Scientist: The target is an Mss4-like protein from Delphacidae: MEKEQTLNIDELKEENGKNKRKLVCSFCPSVILIAGDGLYTEIEFALPTMTKQKGSDEVVEDQLSRYWRVANMYDFHNVGFSNTVDRNGQKKYLTCAECDMGPIGFFDTETKLSYVALARVKHEQ

The starting nanobody, numbered sequentially along its chain, is: QVQLVESGGGLVQAGDSLRLSCAASGRTSSIAIMAWFRQAPGKEREFVAAITSWDDETYYADSVRGRFTISKDNAKNTVNLRMNSLKSEDTAIYYCAAVRGLIKGMTLSPSQFNYWGQGTQVTVSS

Predicted structure:
Amino acid sequence: MEKEQTLNIDELKEENGKNKRKLVCSFCPSVILIAGDGLYTEIEFALPTMTKQKGSDEVVEDQLSRYWRVANMYDFHNVGFSNTVDRNGQKKYLTCAECDMGPIGFFDTETKLSYVALARVKHEQ
Amino acid sequence: QVQLVESGGGLVQAGDSLRLSCAASGRTSSIAIMAWFRQAPGKEREFVAAITSWDDETYYADSVRGRFTISKDNAKNTVNLRMNSLKSEDTAIYYCAAVRGLIKGMTLSPSQFNYWGQGTQVTVSS
């Protein structure tokens, strides 16, 4: 899992803010999102440490700020959902549907927008 | 690696209500959409109702809208179909189905669903 501060954002996003490279699960070959479907967004949101999604007992979090925003859930190629919600119950965590590793991001139930953390996926050409 | 088991079918009279349940087990966190389909004798399997995992949005076939209600019980990993005002044309085998992950451009046709239960018979006599 790559730390946020080591990422070169200019190599990963187009001038219009869209993801230049496809997003791939860090633990398996599954494609999460193809190039062009995510919008670079800086939003402060902590994600639990990466584990397979079997339960909701998350005690350690990574504070993250760099996300790909995805407006249409159906743009994802392979994403699953945790039954675990954040503390106020308004966010659902996203996982890789193929291998269950996650959380890779979150879904906001009020805005209907999804966010995939840059630090939680691979960016491949 | 998802198993679906339906229950609650049976013989009822026209105008009655019936509640079907579908219990999901295995890798349920990967389920994006759960749905009910039905198949009457001599007909193709048809969509009845669906519910999404991320925001509980519901979809219904025109033939059942207003009479059937799909809902989830997340504590039990079950999806329910409450069927009110049953008609003889509702007689069918009802199948629970689920799709793992999301597929860009997904539709609610039977070919898009990865997992299927064995079905439960609903018979509505007049």

Colleague: All structures and binding outcomes here are computed predictions, not measurements.

Scientist: Is the R100→E + K104→S mutant predicted to bind less well than the starting sequence?

Colleague: Yes, far less well, with no reliable bound position. Both replacements remove positive charge from CDR3. The binder's K104 normally forms a salt bridge with target D37 and lies against D75, while its R100 grazes target A97 and E98. Losing lysine and adding glutamate plausibly suits these acidic surroundings poorly.

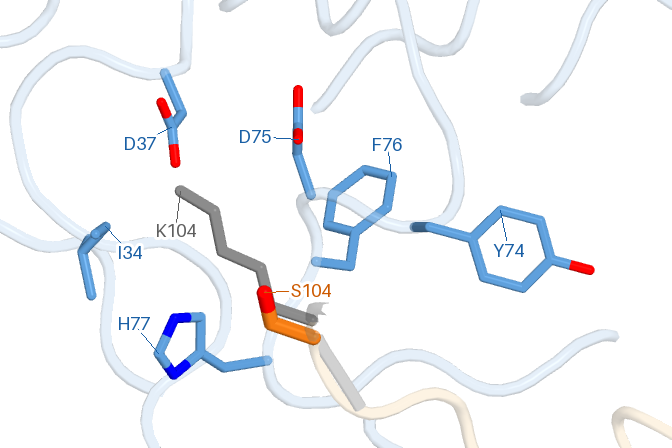
K104→S near target D37 and D75, with the old side chain gray, the new one orange and target residues blue. Each close-up shows one of several predicted models, with close polar atoms joined by dashes; the description keeps to bonds found in a majority of the models.

Scientist: How would you label the prediction for S30→I + I33→T + T52→R + S53→L: beneficial, detrimental or neutral?

Colleague: Strongly detrimental. In the parent sequence, S30 in CDR1 rests against target A97, S53 in CDR2 makes a backbone hydrogen bond to target K92, and I33 and T52 skim target Y74. Larger side chains may crowd these places, but the mutant has no dependable placement to inspect.

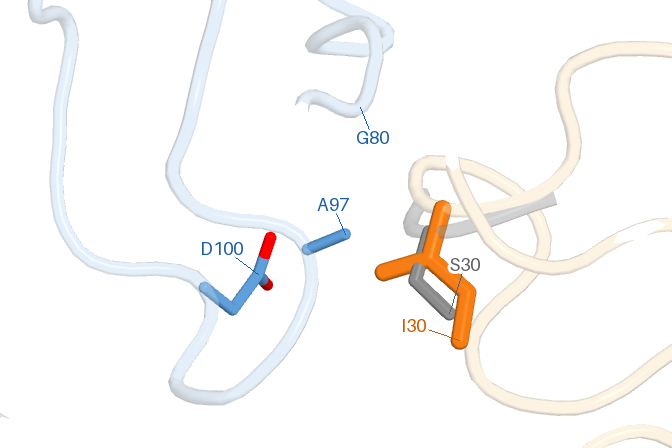
S30→I beside target G80, A97 and D100.

Scientist: Is W54→F + G101→R + L102→A + I103→S expected to disrupt association?

Colleague: Yes, severely, leaving the binding geometry uncertain. The binder's W54, in CDR2, sits against target M73, Y74, F81 and F107, and its L102, in CDR3, against M73, Y74 and V79. Shrinking both probably leaves this hydrophobic patch poorly covered, though the replacements at the lightly touching 101 and 103 could contribute.

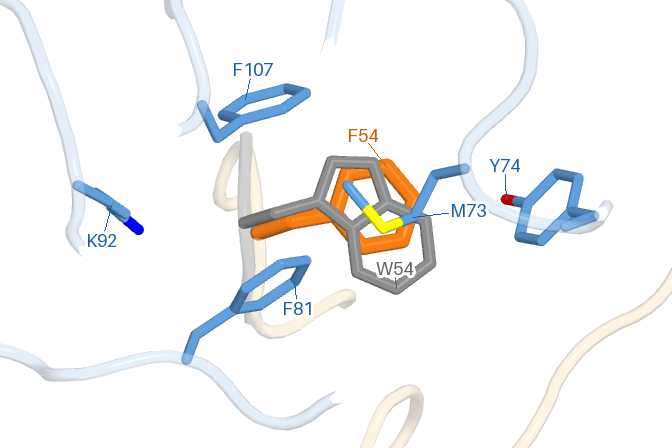
W54→F among target M73, Y74, F81 and F107.

Scientist: Does S29→H + S30→A + W54→F + L102→F weaken predicted binding?

Colleague: Yes, greatly, and no convincing complex emerges. Binder positions 54 and 102 stay hydrophobic, so their shape may matter too. However, CDR1 also changes, where S29 pairs its backbone with that of target F81 and S30 meets target A97.

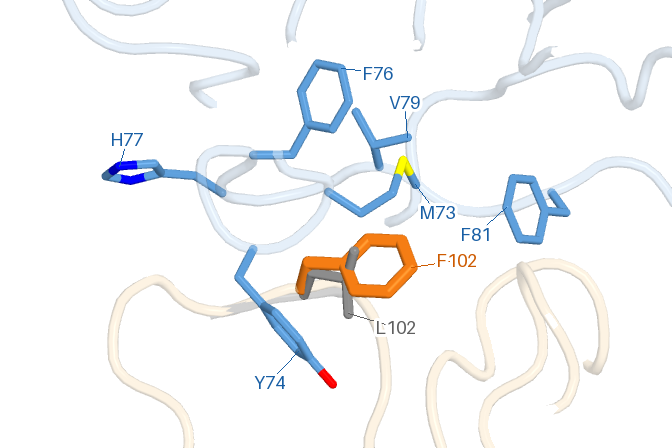
L102→F near target M73, Y74, V79 and F81.

Scientist: Which label fits S29→H + A32→Y + S53→T + K104→T?

Colleague: Detrimental, by a wide predicted margin, with no clear docking position. Threonine cannot reproduce the binder's K104 salt bridge to target D37. Tyrosine also adds considerable bulk where A32 of CDR1 only brushes target F81. Either could hurt, as could the other replacements.

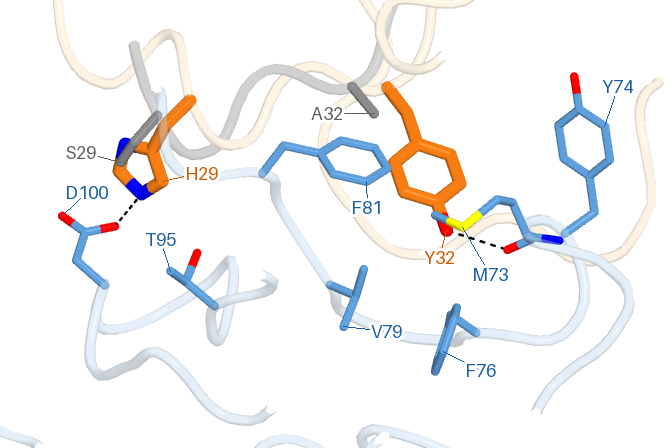
S29→H and A32→Y with target Y74, F81 and D100.

Scientist: Does S29→H + W54→F + K104→S + G105→N disrupt the modelled association?

Colleague: Yes, heavily, and the binder finds no settled position. It gives up both the large tryptophan ring on the hydrophobic patch and the lysine facing target D37. Replacing its G105, at the edge of target Y74, may also restrict CDR3's backbone.

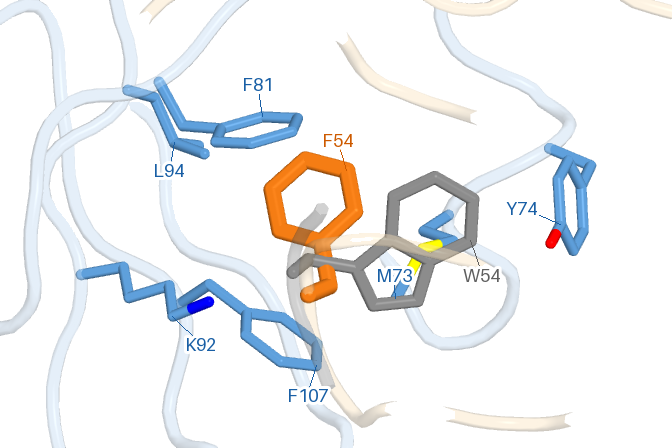
W54→F with target M73, Y74, F81 and F107.

Scientist: Should T52→D + L102→E bind less well than the parent sequence?

Colleague: Yes, much less well in the prediction, which gives no trustworthy arrangement. Both binder positions border target Y74, and L102 also meets M73 and V79. Burying carboxylates there would strip away their water with no obvious positive partner, a likely explanation.

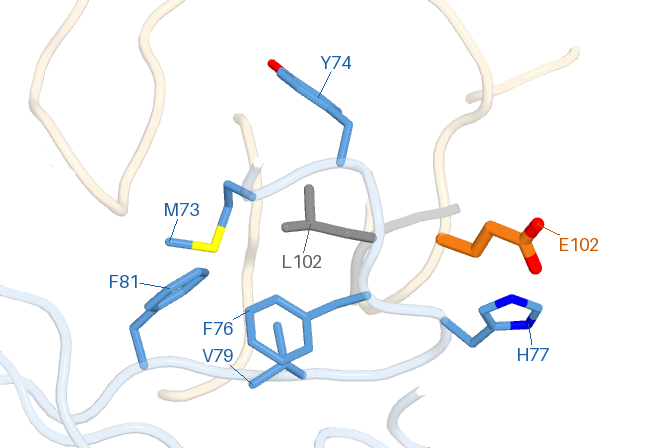
L102→E, laid onto the parent sequence's pose, near target M73, Y74 and V79.

Scientist: Is R27→L + G101→T + L102→T + M106→L beneficial, detrimental or neutral?

Colleague: Predicted to be about neutral, so the parent sequence stays. In CDR1, the binder loses R27's salt bridge to target D100 and hydrogen bond to the E98 backbone. Its K104 bridge to target D37 goes too. But T102 keeps contact with target M73 and Y74 and hydrogen-bonds to the M73 and F76 backbones, perhaps compensating. T101 touches only lightly, and L106 rests on target Y74 as methionine does.

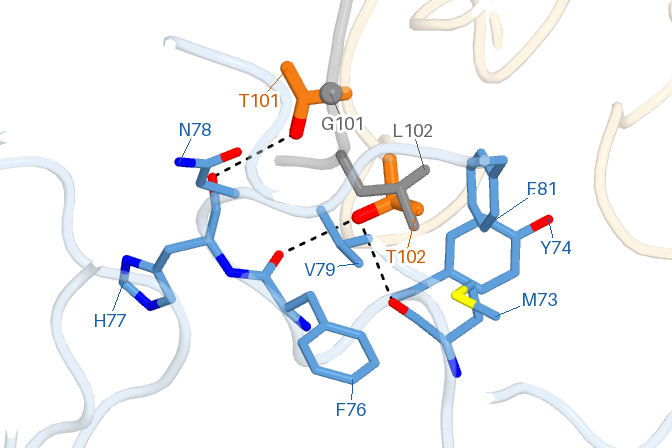
L102→T and G101→T beside target M73, Y74, F76 and N78.

Scientist: Is association predicted to suffer with S53→Y + D55→L?

Colleague: Yes, it weakens. In CDR2, Y53 retains the backbone hydrogen bond to target K92. L55 keeps aspartate's contacts with target F107 and K112 and adds T109, but cannot form its salt bridge to K112. That loss may outweigh both the added contact and the easing of a like-charge encounter between framework K72 and target K92.

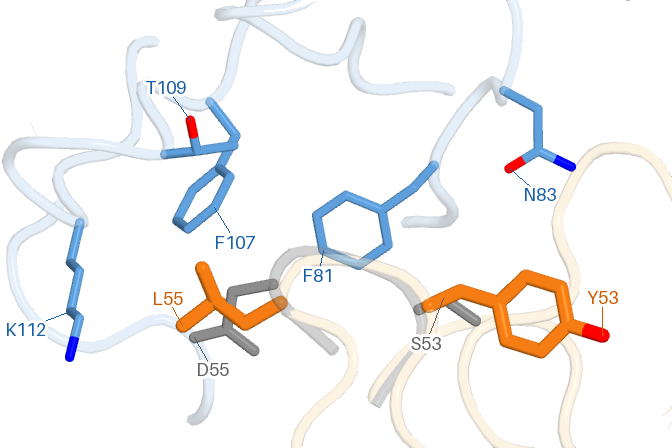
D55→L and S53→Y near target F81, F107, T109 and K112.

Scientist: Does S29→Y + I33→M + W54→F + L102→F lower the predicted affinity?

Colleague: Yes, sharply, with no credible bound structure. Phenylalanines again replace the binder residues covering target M73 and Y74. Every mutant so far carrying W54→F fares very poorly, which suggests the larger ring matters, but it always comes with other replacements, here two in CDR1.

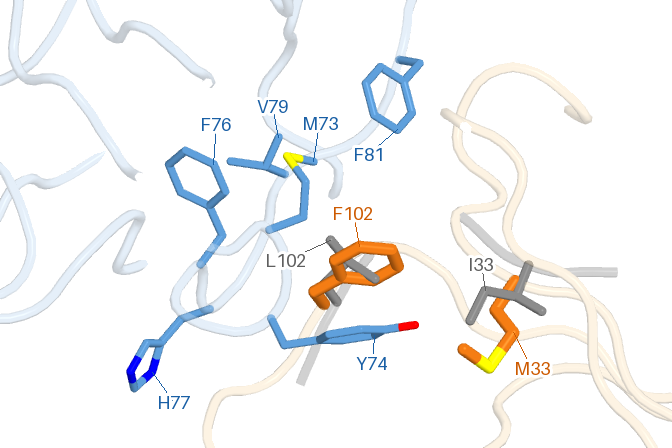
L102→F and I33→M near target M73, Y74 and V79.

Scientist: What label does I33→V + S53→T + R100→E + G101→N earn?

Colleague: Detrimental, as modelled. The binder shifts, its E100 forming a salt bridge with target K54 and its N101 settling against target A97. V33 loses touch with the target, and T53 only grazes target K92. The salt bridges from binder R27 to target D100 and binder D55 to target K112 disappear, and the new contacts apparently do not repay them.

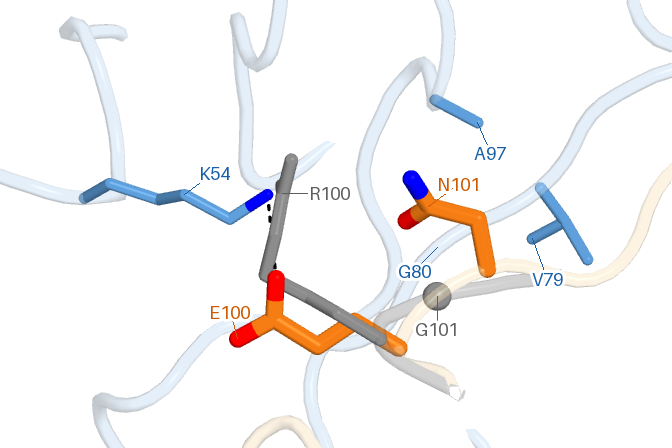
R100→E and G101→N near target K54 and A97, with the old binder laid onto the new pose.

Scientist: Does S29→F + G101→L disrupt association?

Colleague: No, predicted association is essentially unaffected, and the parent sequence is kept. The binder's F29 preserves the backbone pairing with target F81 and adds contact with D100, while its L101 leans on target N78. Both positions can therefore accept some bulk, although extra contact brings no evident gain.

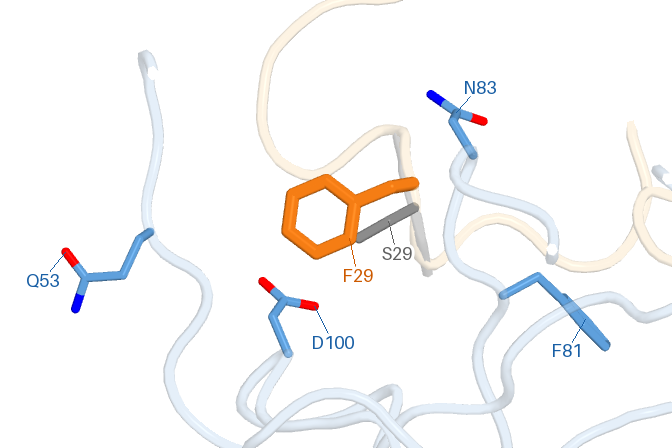
S29→F near target F81, N83 and D100.

Scientist: Is A32→T + I33→N + S53→H + G101→E expected to bind less well?

Colleague: Yes, far less well, without a well-defined complex. The binder's A32 and I33 lightly touch target F81 and Y74, and its G101 skims N78, V79 and A97. Polar or charged groups may suit these largely nonpolar neighbors poorly, but such light contacts do not establish a cause.

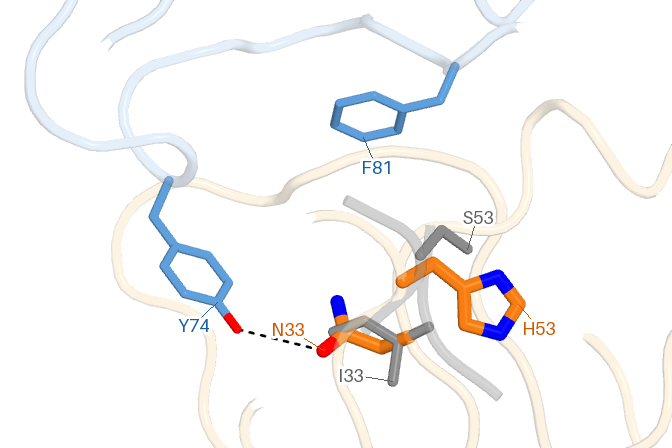
S53→H and I33→N with target Y74 and F81.

Scientist: How do you classify I31→M + W54→E + Y59→I + M106→T?

Colleague: Strongly detrimental in the prediction, with the binder's placement unresolved. W54→E is the chief suspect, putting a charge against the target's hydrophobic patch. The binder's M106 and, more lightly, Y59 also touch target Y74, so shrinking them may uncover that ring further.

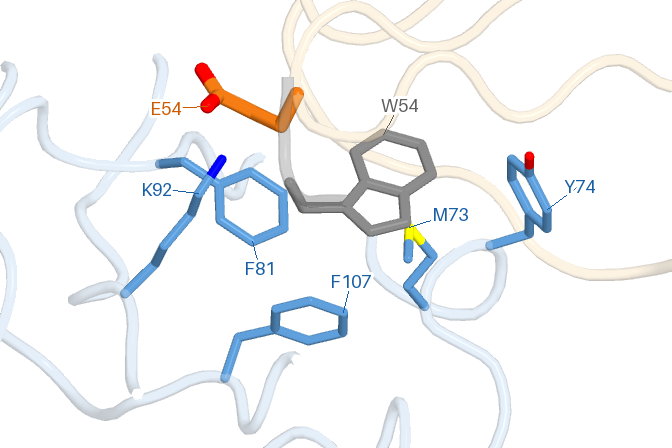
W54→E among target M73, Y74, F81 and F107.

Scientist: Does L102→V + I103→K disrupt association?

Colleague: No, association is predicted to improve, and this becomes the parent sequence. In CDR3, V102 keeps leucine's contacts with target M73 and Y74, reaches F81, and forms backbone hydrogen bonds with N78 and V79. K103 hydrogen-bonds to target N78, whereas isoleucine only grazes Y74 and F76. Valine favors extended backbones and may help the loop pair with the target's strand, though neither replacement is tested alone.

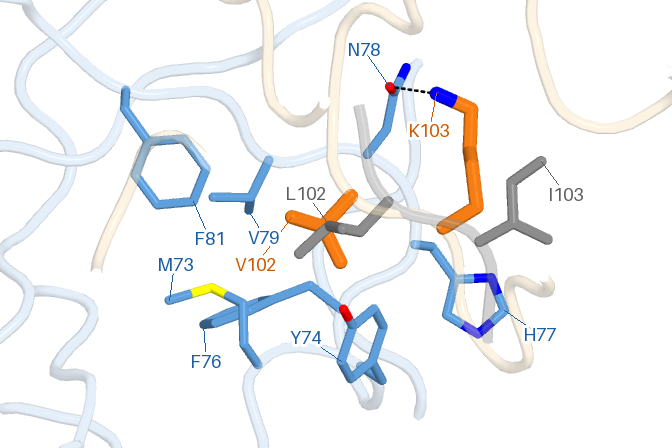
L102→V and I103→K beside target M73, Y74, N78, V79 and F81.

Scientist: Is S53→E + V99→I + S109→G + N114→D predicted to bind less well than this new parent sequence?

Colleague: No, it binds better in the model and is carried forward. Where serine offers a backbone hydrogen bond, the binder's E53 forms a salt bridge with target K92 and lies against F81. Binder R100 switches its salt bridge from target D100 to E98, while hydrogen bonds from binder S30 to target D100 and binder K103 to target N78 lapse. E53 is the likeliest contributor, since the three CDR3 replacements make no lasting target contact, but they could reshape the loop.

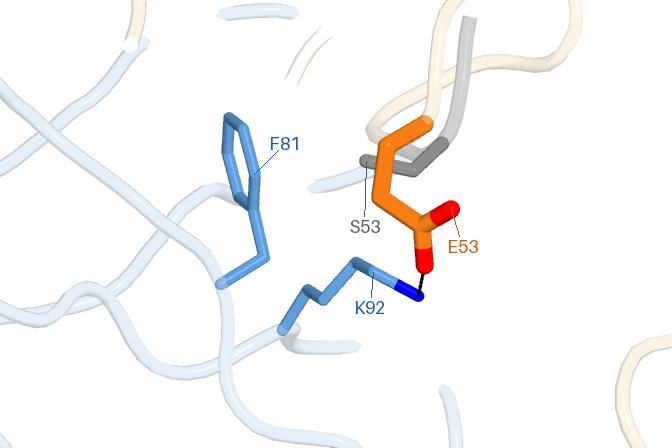
S53→E beside target F81 and K92.

Scientist: Which label goes with S30→D + I31→L?

Colleague: Detrimental, according to the prediction, so it is dropped. In CDR1, D30 still rests on target A97 but brings a negative charge close to target D100. Position 31 just brushes target F81 with either side chain, making repulsion the more plausible cause.

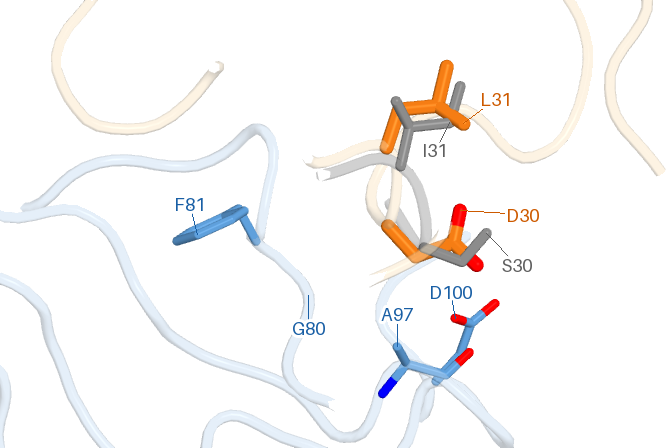
S30→D and I31→L near target F81, A97 and D100.

Scientist: Is R100→F + G101→S predicted to disrupt association?

Colleague: Yes, severely. The binder's R100 salt bridge to target E98 gives way to faint phenylalanine contacts with V79, G80 and A97, while S101 touches much as glycine does. Binder S29 also loses its backbone pairing with target F81, although S30 regains a hydrogen bond to target D100. This acidic edge seems to prefer arginine.

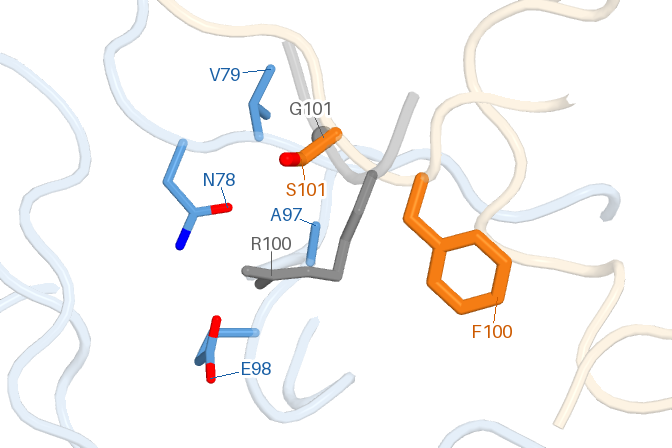
G101→S and R100→F near target N78, V79, A97 and E98.

Scientist: Which design comes out best overall?

Colleague: The one carrying S53→E + V99→I + L102→V + I103→K + S109→G + N114→D. It is predicted to bind far better than the start, with moderate confidence in its interface: QVQLVESGGGLVQAGDSLRLSCAASGRTSSIAIMAWFRQAPGKEREFVAAITEWDDETYYADSVRGRFTISKDNAKNTVNLRMNSLKSEDTAIYYCAAIRGVKKGMTLGPSQFDYWGQGTQVTVSS

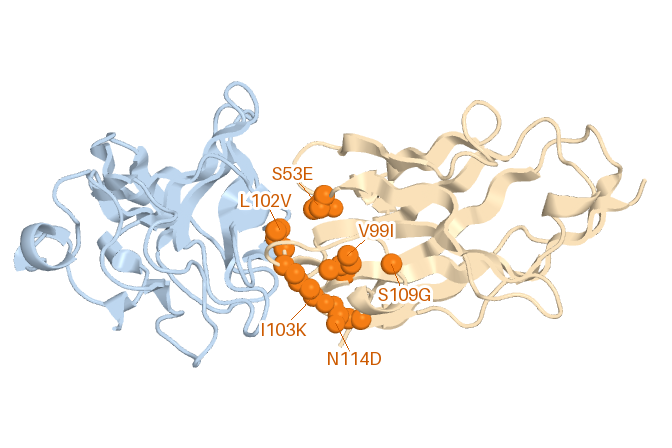
The final complex, with the target pale blue, the binder pale orange and side chains that differ from the start as orange spheres.

Scientist: What does this target want from a binder?

Colleague: The predictions favor a hydrophobic center covering target M73, Y74, F81 and F107. The binder supplies tryptophan at 54, compact valine at 102, and methionine at 106, where leucine also appears tolerated. Backbone hydrogen bonds flank that center, from binder 29 to target F81, 102 to N78 and V79, and 104 to F76.

Around it, they favor complementary charges: binder R27 facing target D100, R100 facing E98, K104 facing D37, and E53 facing K92. Binder D55 also seems worth keeping against target F107, although its salt bridge to K112 is absent from the final model.

They disfavor acidic residues at binder positions 54 and 102, an acid at 30 beside target D100, and replacing R100 or W54. Because these replacements all come in combinations, each preference remains an inference.